# A nanobody against dihydroneopterin aldolase, substitution by substitution

The target is dihydroneopterin aldolase from Nitrosomonas, shown here as a sequence that may be one domain of it: MDIIFLEAFRIKTLIGIYPWEKKIPQTIELNLEIGLPSKHDYLTDQIEDTLDYAQIVERIRAMLAEQHFSLLETLTENIAQMILTEFQSPWVKVNAAKLDVLDGVRKLGITIERGKRGQPHFS

The starting binder is a nanobody, numbered, like the target, sequentially along the chain: QVQLQESGGGLVQAGGSLRLSCAASGSIISSSNNGWYRQAPGKEREFVAAITYQDYINYADSVKGRFTISRDNAKNTVYLQMNSLKPEDTAVYYCAVRDLGGDSRLYWGQGTQVTVSS

Co-folded model of the target and the binder:
């Protein structure tokens, strides 16, 4: 299975359970791995024949602008399920982290994996 | 191969209801992501609703509160209950199944026409 990745995607959003977190946007960092459909879907070099990763980015920006999450677990689940359903990806891995939230801890976050990844290729 | 058969489309007055069904060959629905998509003339196919193998449910904003997706694993069938139909819901509705328990391929139904008259 071929994979598109988005690395170090930073976005400001309201996230957290404390009252101040519900009022002051925090920067989170997203790292995504997104399974592509079969190789046949991009052999024609047509954007309608493969995943449109620019639209995935814009959909994530819209989601986090319109909906505010208390938990990173819920935020990552919603991103994963949106990619699996709206973009029909067979598999996705989502990592989301708050930056510099604890002294000496650069990132505090969660990684989730959803769907089915293809079998390893052995040659 | 997975075969999908859609049914339940037709002509209905605005404000009315329809229930679409998508019956799959084999026992794949419980281990798959299942969805409904629609395409109006001259428009791109758009997402309507999905239910994942983990029972996560997602709807397009345009249908939230009016449409309900469900599945019956014993009957290997996915449903879309469409209430409070509007003329803008007129489209060909397609069932799609991502066979996550098998080859991870995306299977499409033939489509069923839904026409909502004012």
């Amino acid at each position: 299975m071929d994979i598109i990745f988005l690395e170090a995607f930073r976005i400001k959003t309201l996230i957290g359970i404390y009252p101040w977190e519900k009022k002051i946007p925090q920067t989170i960092e997203l790292n995504l791995e997104i399974g592509l459909p079969s190789k046949h879907d991009y052999l024609t070099d047509q954007i309608e024949d493969t995943l449109d990763y620019a639209q995935i980015v814009e959909r994530i920006r819209a989601m986090l602008a319109e909906q505010h999450f208390s938990l990173l677990e819920t935020l990552t689940e919603n991103i994963a399920q949106m990619i699996l359903t709206e973009f029909q990806s067979p598999w996705v891995k989502v990592n989301a982290a708050k930056l510099d939230v604890l002294d000496g801890v650069r990132k505090l976050g969660i990684t989730i994996e959803r769907g089915k990844r293809g079998q390893p290729h052995f040659s | 191969q997975v075969q999908l058969q859609e049914s339940g489309g037709g002509l209905v007055q605005a404000g009315g209801s329809l229930r679409l069904s998508c019956a799959a060959s084999g026992s794949i629905i419980s281990s798959s992501n299942n969805g409904w998509y629609r395409q109006a003339p001259g428009k791109e196919r758009e997402f309507v609703a999905a239910i994942t193998y983990q029972d996560y449910i997602n709807y397009a904003d345009s249908v939230k509160g009016r449409f309900t997706i469900s599945r019956d694993n014993a009957k290997n069938t996915v449903y879309l209950q469409m209430n409070s139909l509007k003329p803008e819901d007129t489209a060909v509705y397609y069932c799609a199944v991502r066979d996550l328990g098998g080859d991870s391929r995306l299977y499409w139904g033939q489509g069923t026409q839904v026409t909502v008259s004012s």

Every structure and binding effect described below is computed, not measured; plausible as they may be, they remain predictions.

## CDR1 beside target Leu84

The first mutant carries Asn33Ile, in CDR1, and its predicted classification is affinity-enhancing, by a plain margin. In the starting design, Asn33 only grazes Leu84 on a target helix. Isoleucine packs against that leucine, and the modelled pose shifts slightly or more to accommodate the change. A greasy side chain probably suits a greasy neighbor better than an amide does. Ile33 is carried forward into the parent.

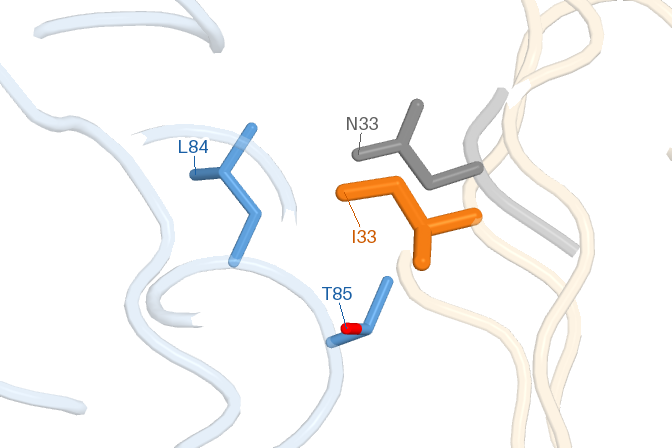
Close-up of Asn33Ile, with the old side chain in gray, the new one in orange, and target residues Leu84 and Thr85 in blue. Dashes in these pictures mark polar contacts in a single prediction; a bond that most other predictions lack is treated as absent in the text.

## CDR2 along the helix at target Gln81

Our calculations indicate that Gln54His/Ser104Asn strongly disfavors complex formation with the target. In the parent, Gln54 in CDR2 hydrogen-bonds to target Gln81, while Ser104 in CDR3 makes only slight contact with target Lys116. The mutant has no reliable modelled placement, so its new contacts cannot be read. Both replacements are polar, like the originals, and the contacts do not explain so large a loss. The parent stands.

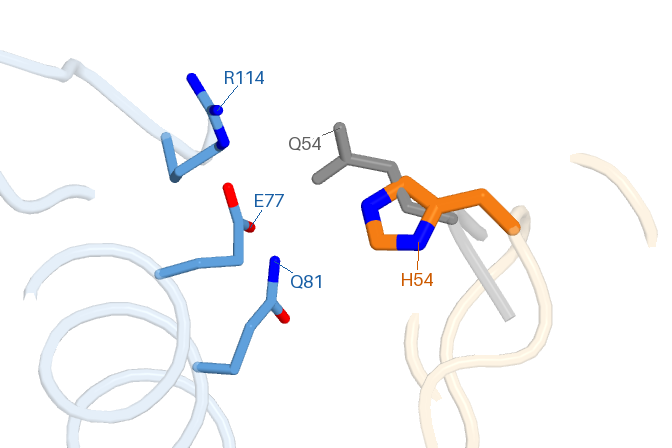
Close-up of Gln54His laid onto the parent's pose, with target residues Glu77, Gln81 and Arg114.

Next come two neighboring CDR2 positions. For Tyr53Arg/Tyr56Trp, the predicted consequence for complex formation is a large loss. The parent's Tyr53 hydrogen-bonds to the backbone of target Gly115, and its Tyr56 packs against target Asn78 and Gln81. The model cannot settle the mutant on the target. One inference is that Arg53 brings positive charge toward a basic stretch of the target, which includes Lys116 and Arg117. The parent is unchanged.

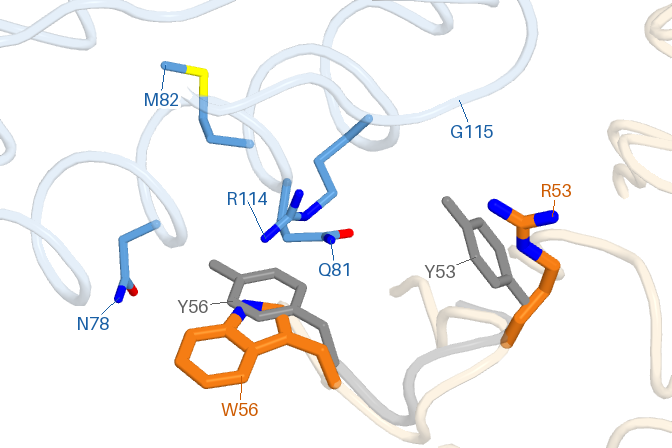
Close-up of Tyr56Trp and Tyr53Arg laid onto the parent's pose, with target residues Asn78, Gln81, Met82, Arg114 and Gly115.

Against the parent, Tyr56Arg/Arg98Gly likely loses on binding, and by a wide margin. Tyr56 again gives up its place beside target Asn78 and Gln81. In CDR3, the parent's Arg98 forms a salt bridge with target Asp41, hydrogen-bonds to the backbone of Gln88 and packs on Pro90. Glycine has no side chain with which to make any of these contacts, a likely contributor to the loss. No dependable pose emerges, and neither substitution is kept.

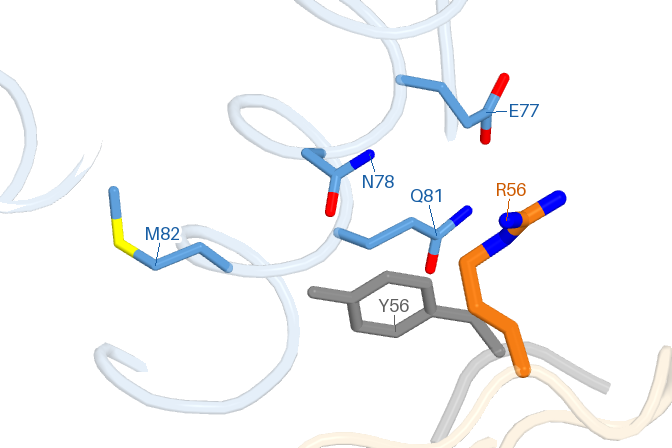
Close-up of Tyr56Arg laid onto the parent's pose, with target residues Glu77, Asn78, Gln81 and Met82.

## CDR3 between target Asp41 and Pro90

The Arg105Thr/Leu106Ile variant is predicted to bind the target much worse. In the parent, Arg105 packs on target His40. Leu106 lies against target Asp41 and Gln88, and its backbone hydrogen-bonds to Asp41. Isoleucine is as hydrophobic as leucine, though differently shaped, and the contacts do not explain the size of the drop. The mutant's own contacts stay unknown, for want of a trustworthy pose, and the parent remains.

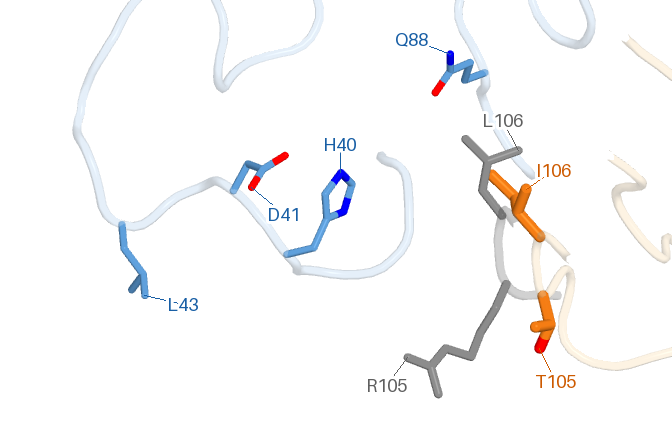
Close-up of Leu106Ile and Arg105Thr, with target residues His40, Asp41, Leu43 and Gln88.

Another CDR3 pair follows: Arg98Ser/Arg105Leu, with a predicted classification of strongly affinity-reducing. Here Arg98 loses its charge and most of its length. Serine is probably too short to replace an arginine that reaches target Asp41, Gln88 and Pro90 in the parent. Arg105, packed on target His40, changes at the same time, so the loss cannot be assigned to one position. The modelled placement is again unreliable, and the parent holds.

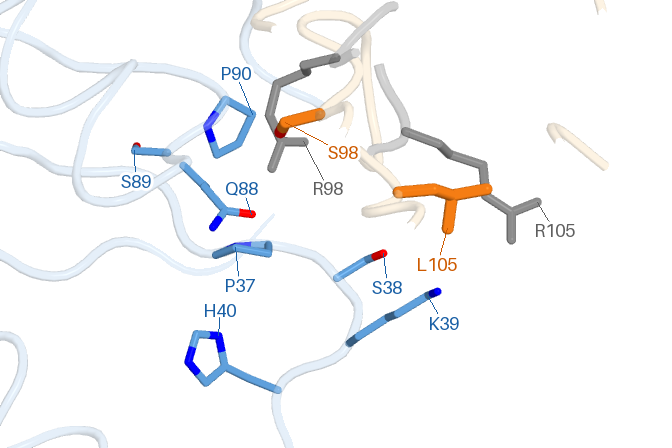
Close-up of Arg98Ser and Arg105Leu, with target residues Pro37, Ser38, Lys39, His40, Gln88, Ser89 and Pro90.

## CDR1 and CDR2 over the target helix

Our calculations indicate that Ile33Leu/Tyr56Gln strongly disfavors complex formation with the target. Ile33 packs on target Leu84 in the parent, and leucine is a close relative. Tyr56 sits against target Asn78 and Gln81, and glutamine lacks its aromatic ring, which may leave that surface less well covered. The model offers no placement firm enough to check this. Both residues stay as they are in the parent.

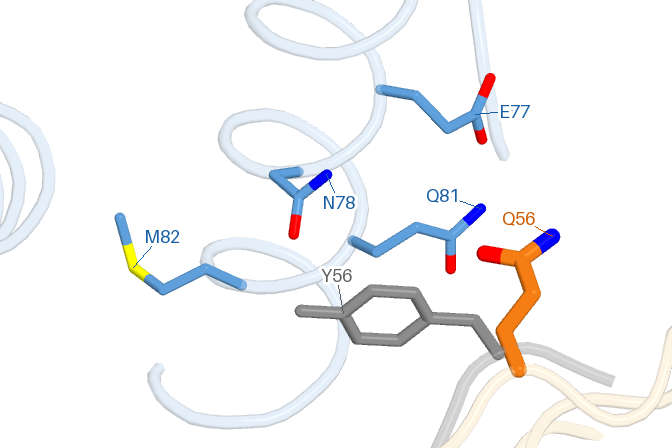
Close-up of Tyr56Gln laid onto the parent's pose, with target residues Glu77, Asn78, Gln81 and Met82.

With Ala50Thr/Asn58Ile/Ala96Tyr, the predicted consequence for complex formation is a large loss. In CDR2, the parent's Ala50 packs on target Thr85 and its Asn58 hydrogen-bonds to target Glu86; in CDR3, Ala96 comes only marginally close to target Gln88. Isoleucine's side chain cannot hydrogen-bond to Glu86, which may be part of the problem, but three changes at once leave the cause open. With no credible pose for the mutant, the parent continues.

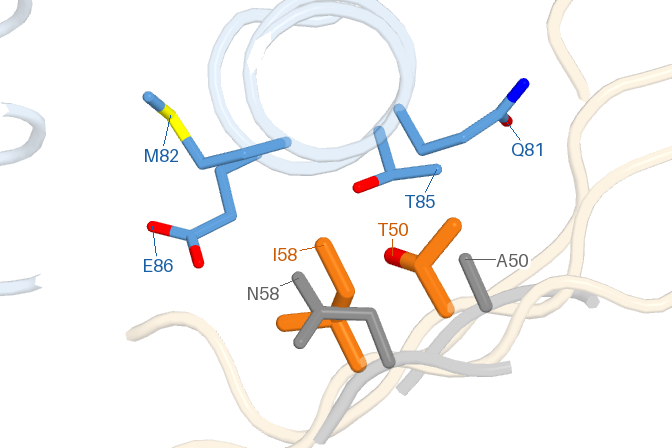
Close-up of Asn58Ile and Ala50Thr, with target residues Gln81, Met82, Thr85 and Glu86.

## CDR2 and CDR3 toward target Lys116

Against the parent, Gln54Asp/Arg105Ser likely ties on binding. That is despite visible losses: Asp54 no longer holds target Gln81, and Ser105 no longer packs on His40. Elsewhere, binder Arg98 loses its salt bridge with target Asp41, and Leu106 its packing on Gln88. The contacts do not explain why this costs nothing overall. The parent keeps Gln54 and Arg105.

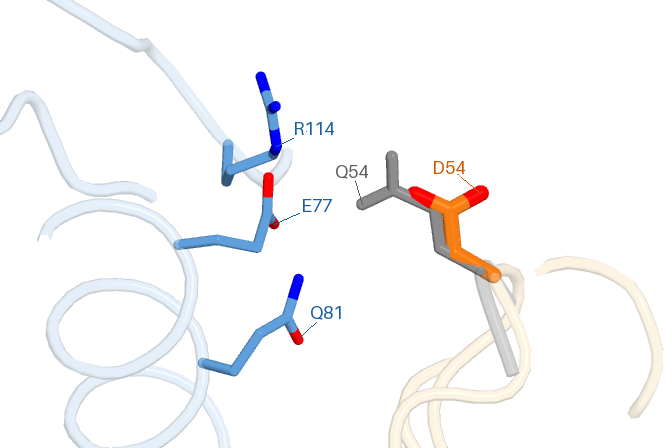
Close-up of Gln54Asp, with target residues Glu77, Gln81 and Arg114.

The Gln54Asp/Ser104Phe variant is predicted to bind the target better, by a plain margin. Asp54 again makes no lasting contact. Phe104, by contrast, packs on target Met1, Lys116 and Gly118, where Ser104 did little more than brush Lys116. A large aromatic ring can cover more of this surface than serine, a likely source of the gain. The pose shifts: binder Tyr53 now packs on Gly115 and Asn58 on Thr85, while the backbone of Gly102 loses its hydrogen bond to Lys116. Asp54 and Phe104 both enter the parent.

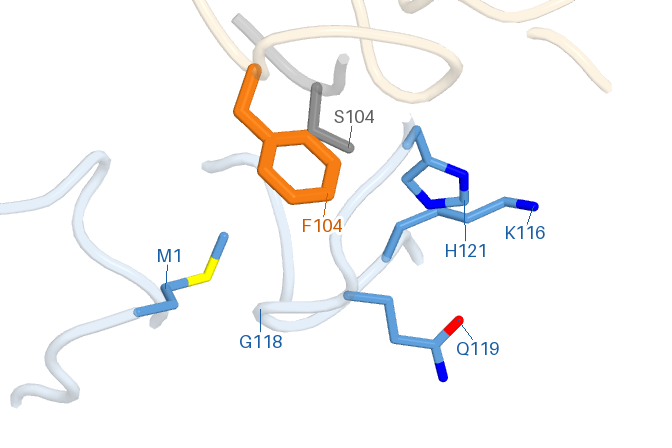
Close-up of Ser104Phe, with target residues Met1, Lys116, Gly118, Gln119 and His121.

## Binder Asn58 and its neighbors near target Thr85

The next mutant is Ile33Gln/Asn58Thr, and its predicted classification is strongly affinity-reducing. In the new parent, Ile33 packs on target Leu84 and Thr85, and Asn58 hydrogen-bonds to Thr85 and Glu86 while packing on Thr85. Threonine can still hydrogen-bond, but it is shorter than asparagine and may not serve both partners. The prediction gives no stable placement, so this stays an inference. The parent is retained.

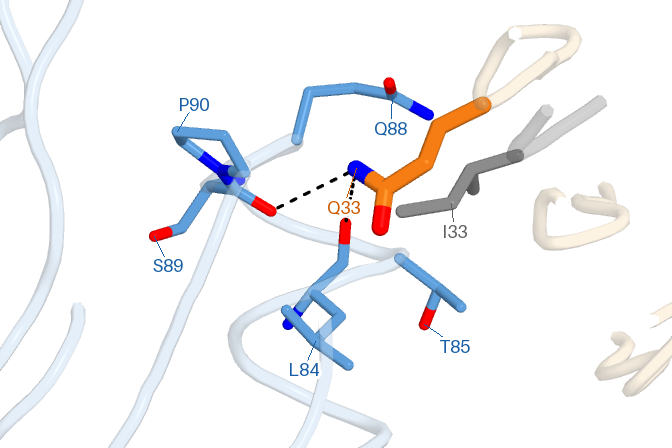
Close-up of Ile33Gln, with target residues Leu84, Thr85, Gln88, Ser89 and Pro90.

Our calculations indicate that Asn58His/Leu100Phe strongly disfavors complex formation with the target. Besides Asn58, this mutant alters Leu100 in CDR3, which packs on target Pro90, Gly115 and Lys116 in the parent. Both new side chains are bulkier than the old, and may not fit where the originals do. Again the model reaches no convincing pose, and the parent goes on unaltered.

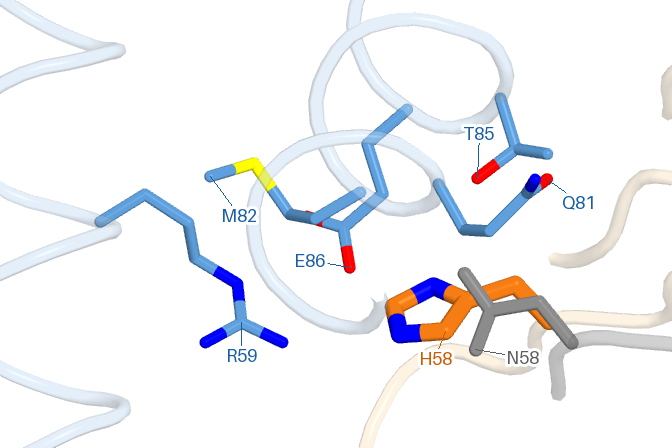
Close-up of Asn58His, with target residues Arg59, Gln81, Met82, Thr85 and Glu86.

## CDR positions away from direct contact

For Ser32Gly/Asn34Asp/Gly101Asp, the predicted consequence for complex formation is a plain gain. Positions 32 and 34 lie in CDR1 and position 101 in CDR3; none makes lasting contact with the target before or after. The set removes one small side chain and adds two negative charges, but the contacts do not explain the benefit or show which substitution matters. All three join the parent.

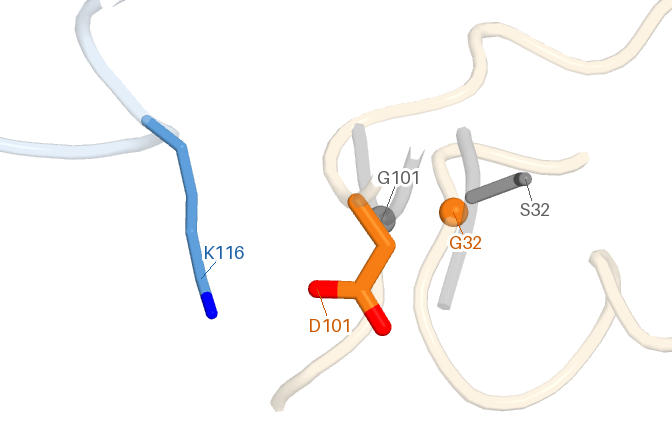
Close-up of Gly101Asp and Ser32Gly, with target residue Lys116.

Against the parent, Ile33Ser/Thr52His likely loses on binding, by a large margin. Ile33 packs on target Leu84 and Thr85; Thr52, in CDR2, comes only lightly against target Gln81 and Thr85. Histidine is larger than threonine and may be crowded there. The mutant's pose is too uncertain to test the idea, and the parent is kept.

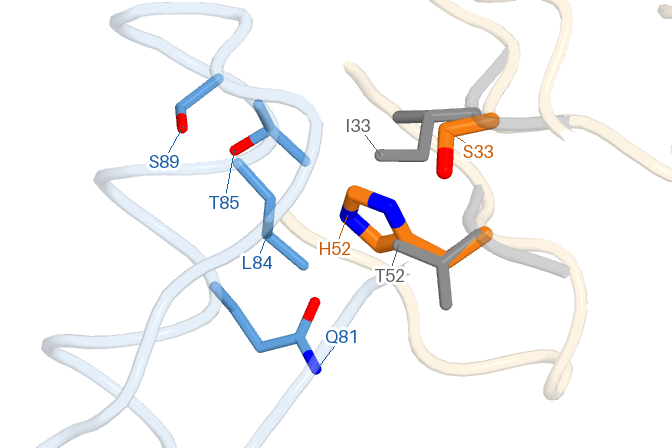
Close-up of Ile33Ser and Thr52His laid onto the parent's pose, with target residues Gln81, Leu84, Thr85 and Ser89.

## CDR2 and CDR3 from target Glu77 to Lys116

The Tyr56Ile/Phe104Ser variant is predicted to bind the target much worse. This time the new contacts are readable. Tyr56 packs on target Glu77 and Gln81; Ile56 keeps only Gln81. Phe104 covers Met1, Lys116, Arg117 and Gly118, whereas Ser104 packs only on Pro90, probably because it is too small to span the same surface. Binder Arg98 gains packing on Gln88, but Trp108 loses its own there. Neither substitution is adopted.

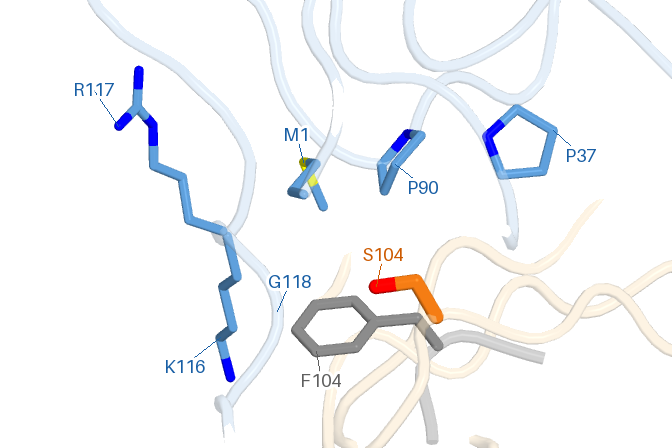
Close-up of Phe104Ser, with target residues Met1, Pro37, Pro90, Lys116, Arg117 and Gly118.

The following mutant, Ile33Asn/Tyr53Phe, has a predicted classification of affinity-enhancing, by a plain margin. It returns position 33 to the starting asparagine, which only skims target Leu84 and Ser89. Phe53 lacks tyrosine's hydroxyl and so gives up the hydrogen bond to the backbone of Gly115, but it packs on both Gly115 and Lys116. The aromatic packing may matter more here than the hydrogen bond, though the paired change leaves this unproven. Asn33 and Phe53 are carried forward.

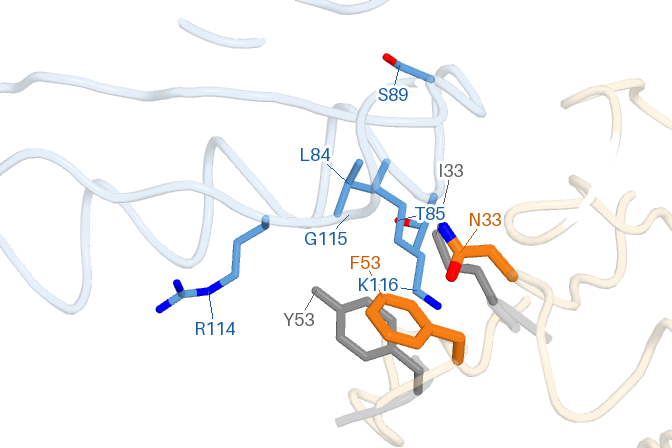
Close-up of Tyr53Phe and Ile33Asn, with target residues Leu84, Thr85, Ser89, Arg114, Gly115 and Lys116.

Our calculations indicate that Tyr56Ile/Leu106Ser strongly disfavors complex formation with the target. Ile56 again keeps target Gln81 and drops Glu77. Ser106 replaces leucine's packing on Gln88 with a hydrogen bond, and binder Tyr37 loses its own hydrogen bond to Gln88. Trading a hydrophobic side chain for a small polar one probably weakens the packing here. The parent stays as it was.

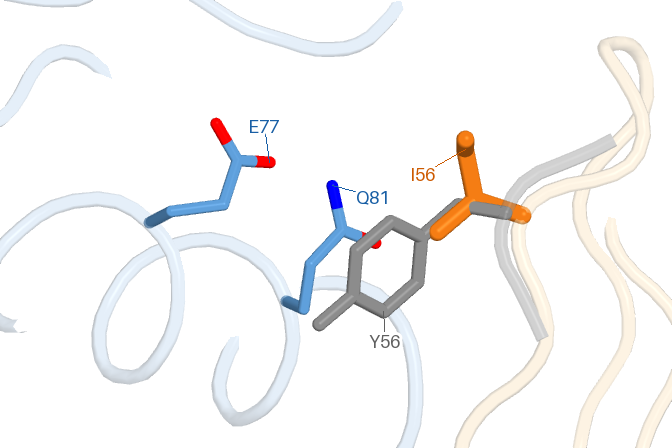
Close-up of Tyr56Ile, with target residues Glu77 and Gln81.

The best design is therefore the parent that gained Asn33 and Phe53. It differs from the start by Ser32Gly, Asn34Asp, Tyr53Phe, Gln54Asp, Gly101Asp and Ser104Phe, and is predicted to bind far better than the start: QVQLQESGGGLVQAGGSLRLSCAASGSIISSGNDGWYRQAPGKEREFVAAITFDDYINYADSVKGRFTISRDNAKNTVYLQMNSLKPEDTAVYYCAVRDLDGDFRLYWGQGTQVTVSS

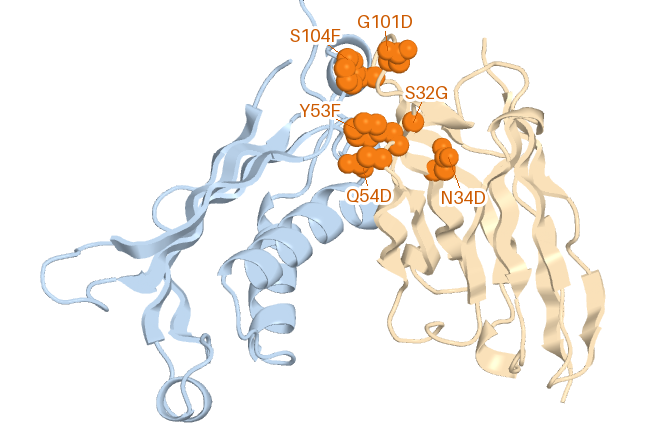
The whole final complex, with the target in pale blue, the binder in pale orange, and the side chains that differ from the start as orange spheres.

## What this target wants from a binder

The predictions favor aromatic side chains at two CDR positions facing the target's Gly115–Gly118 loop: Phe53, and Phe104, which also reaches Met1 and Pro90. Serine at 104 does less, and arginine at 53 appears in a failed pair.

On the helix, they favor keeping Tyr56 against Glu77 and Gln81. Tryptophan, arginine, glutamine and isoleucine all fare far worse there, though always alongside another change. Asn58, which bonds to and packs on Thr85, is likewise best left alone: isoleucine, threonine and histidine each appear in a losing combination.

In CDR3, the predictions favor a long, charged Arg98 reaching the backbone of Gln88 and packing on Pro37 and Pro90, with hydrophobic Leu100 on Pro90 and Lys116 and Leu106 on Gln88. Framework residues Tyr37, Phe47 and Trp108 support the same surface and were never varied.

Position 33 depends on context: isoleucine helps at first, yet asparagine returns in a winning pair. Position 54 tolerates aspartate without any lasting contact. The gain from Gly32, Asp34 and Asp101 is a reminder that contacts alone do not account for every prediction.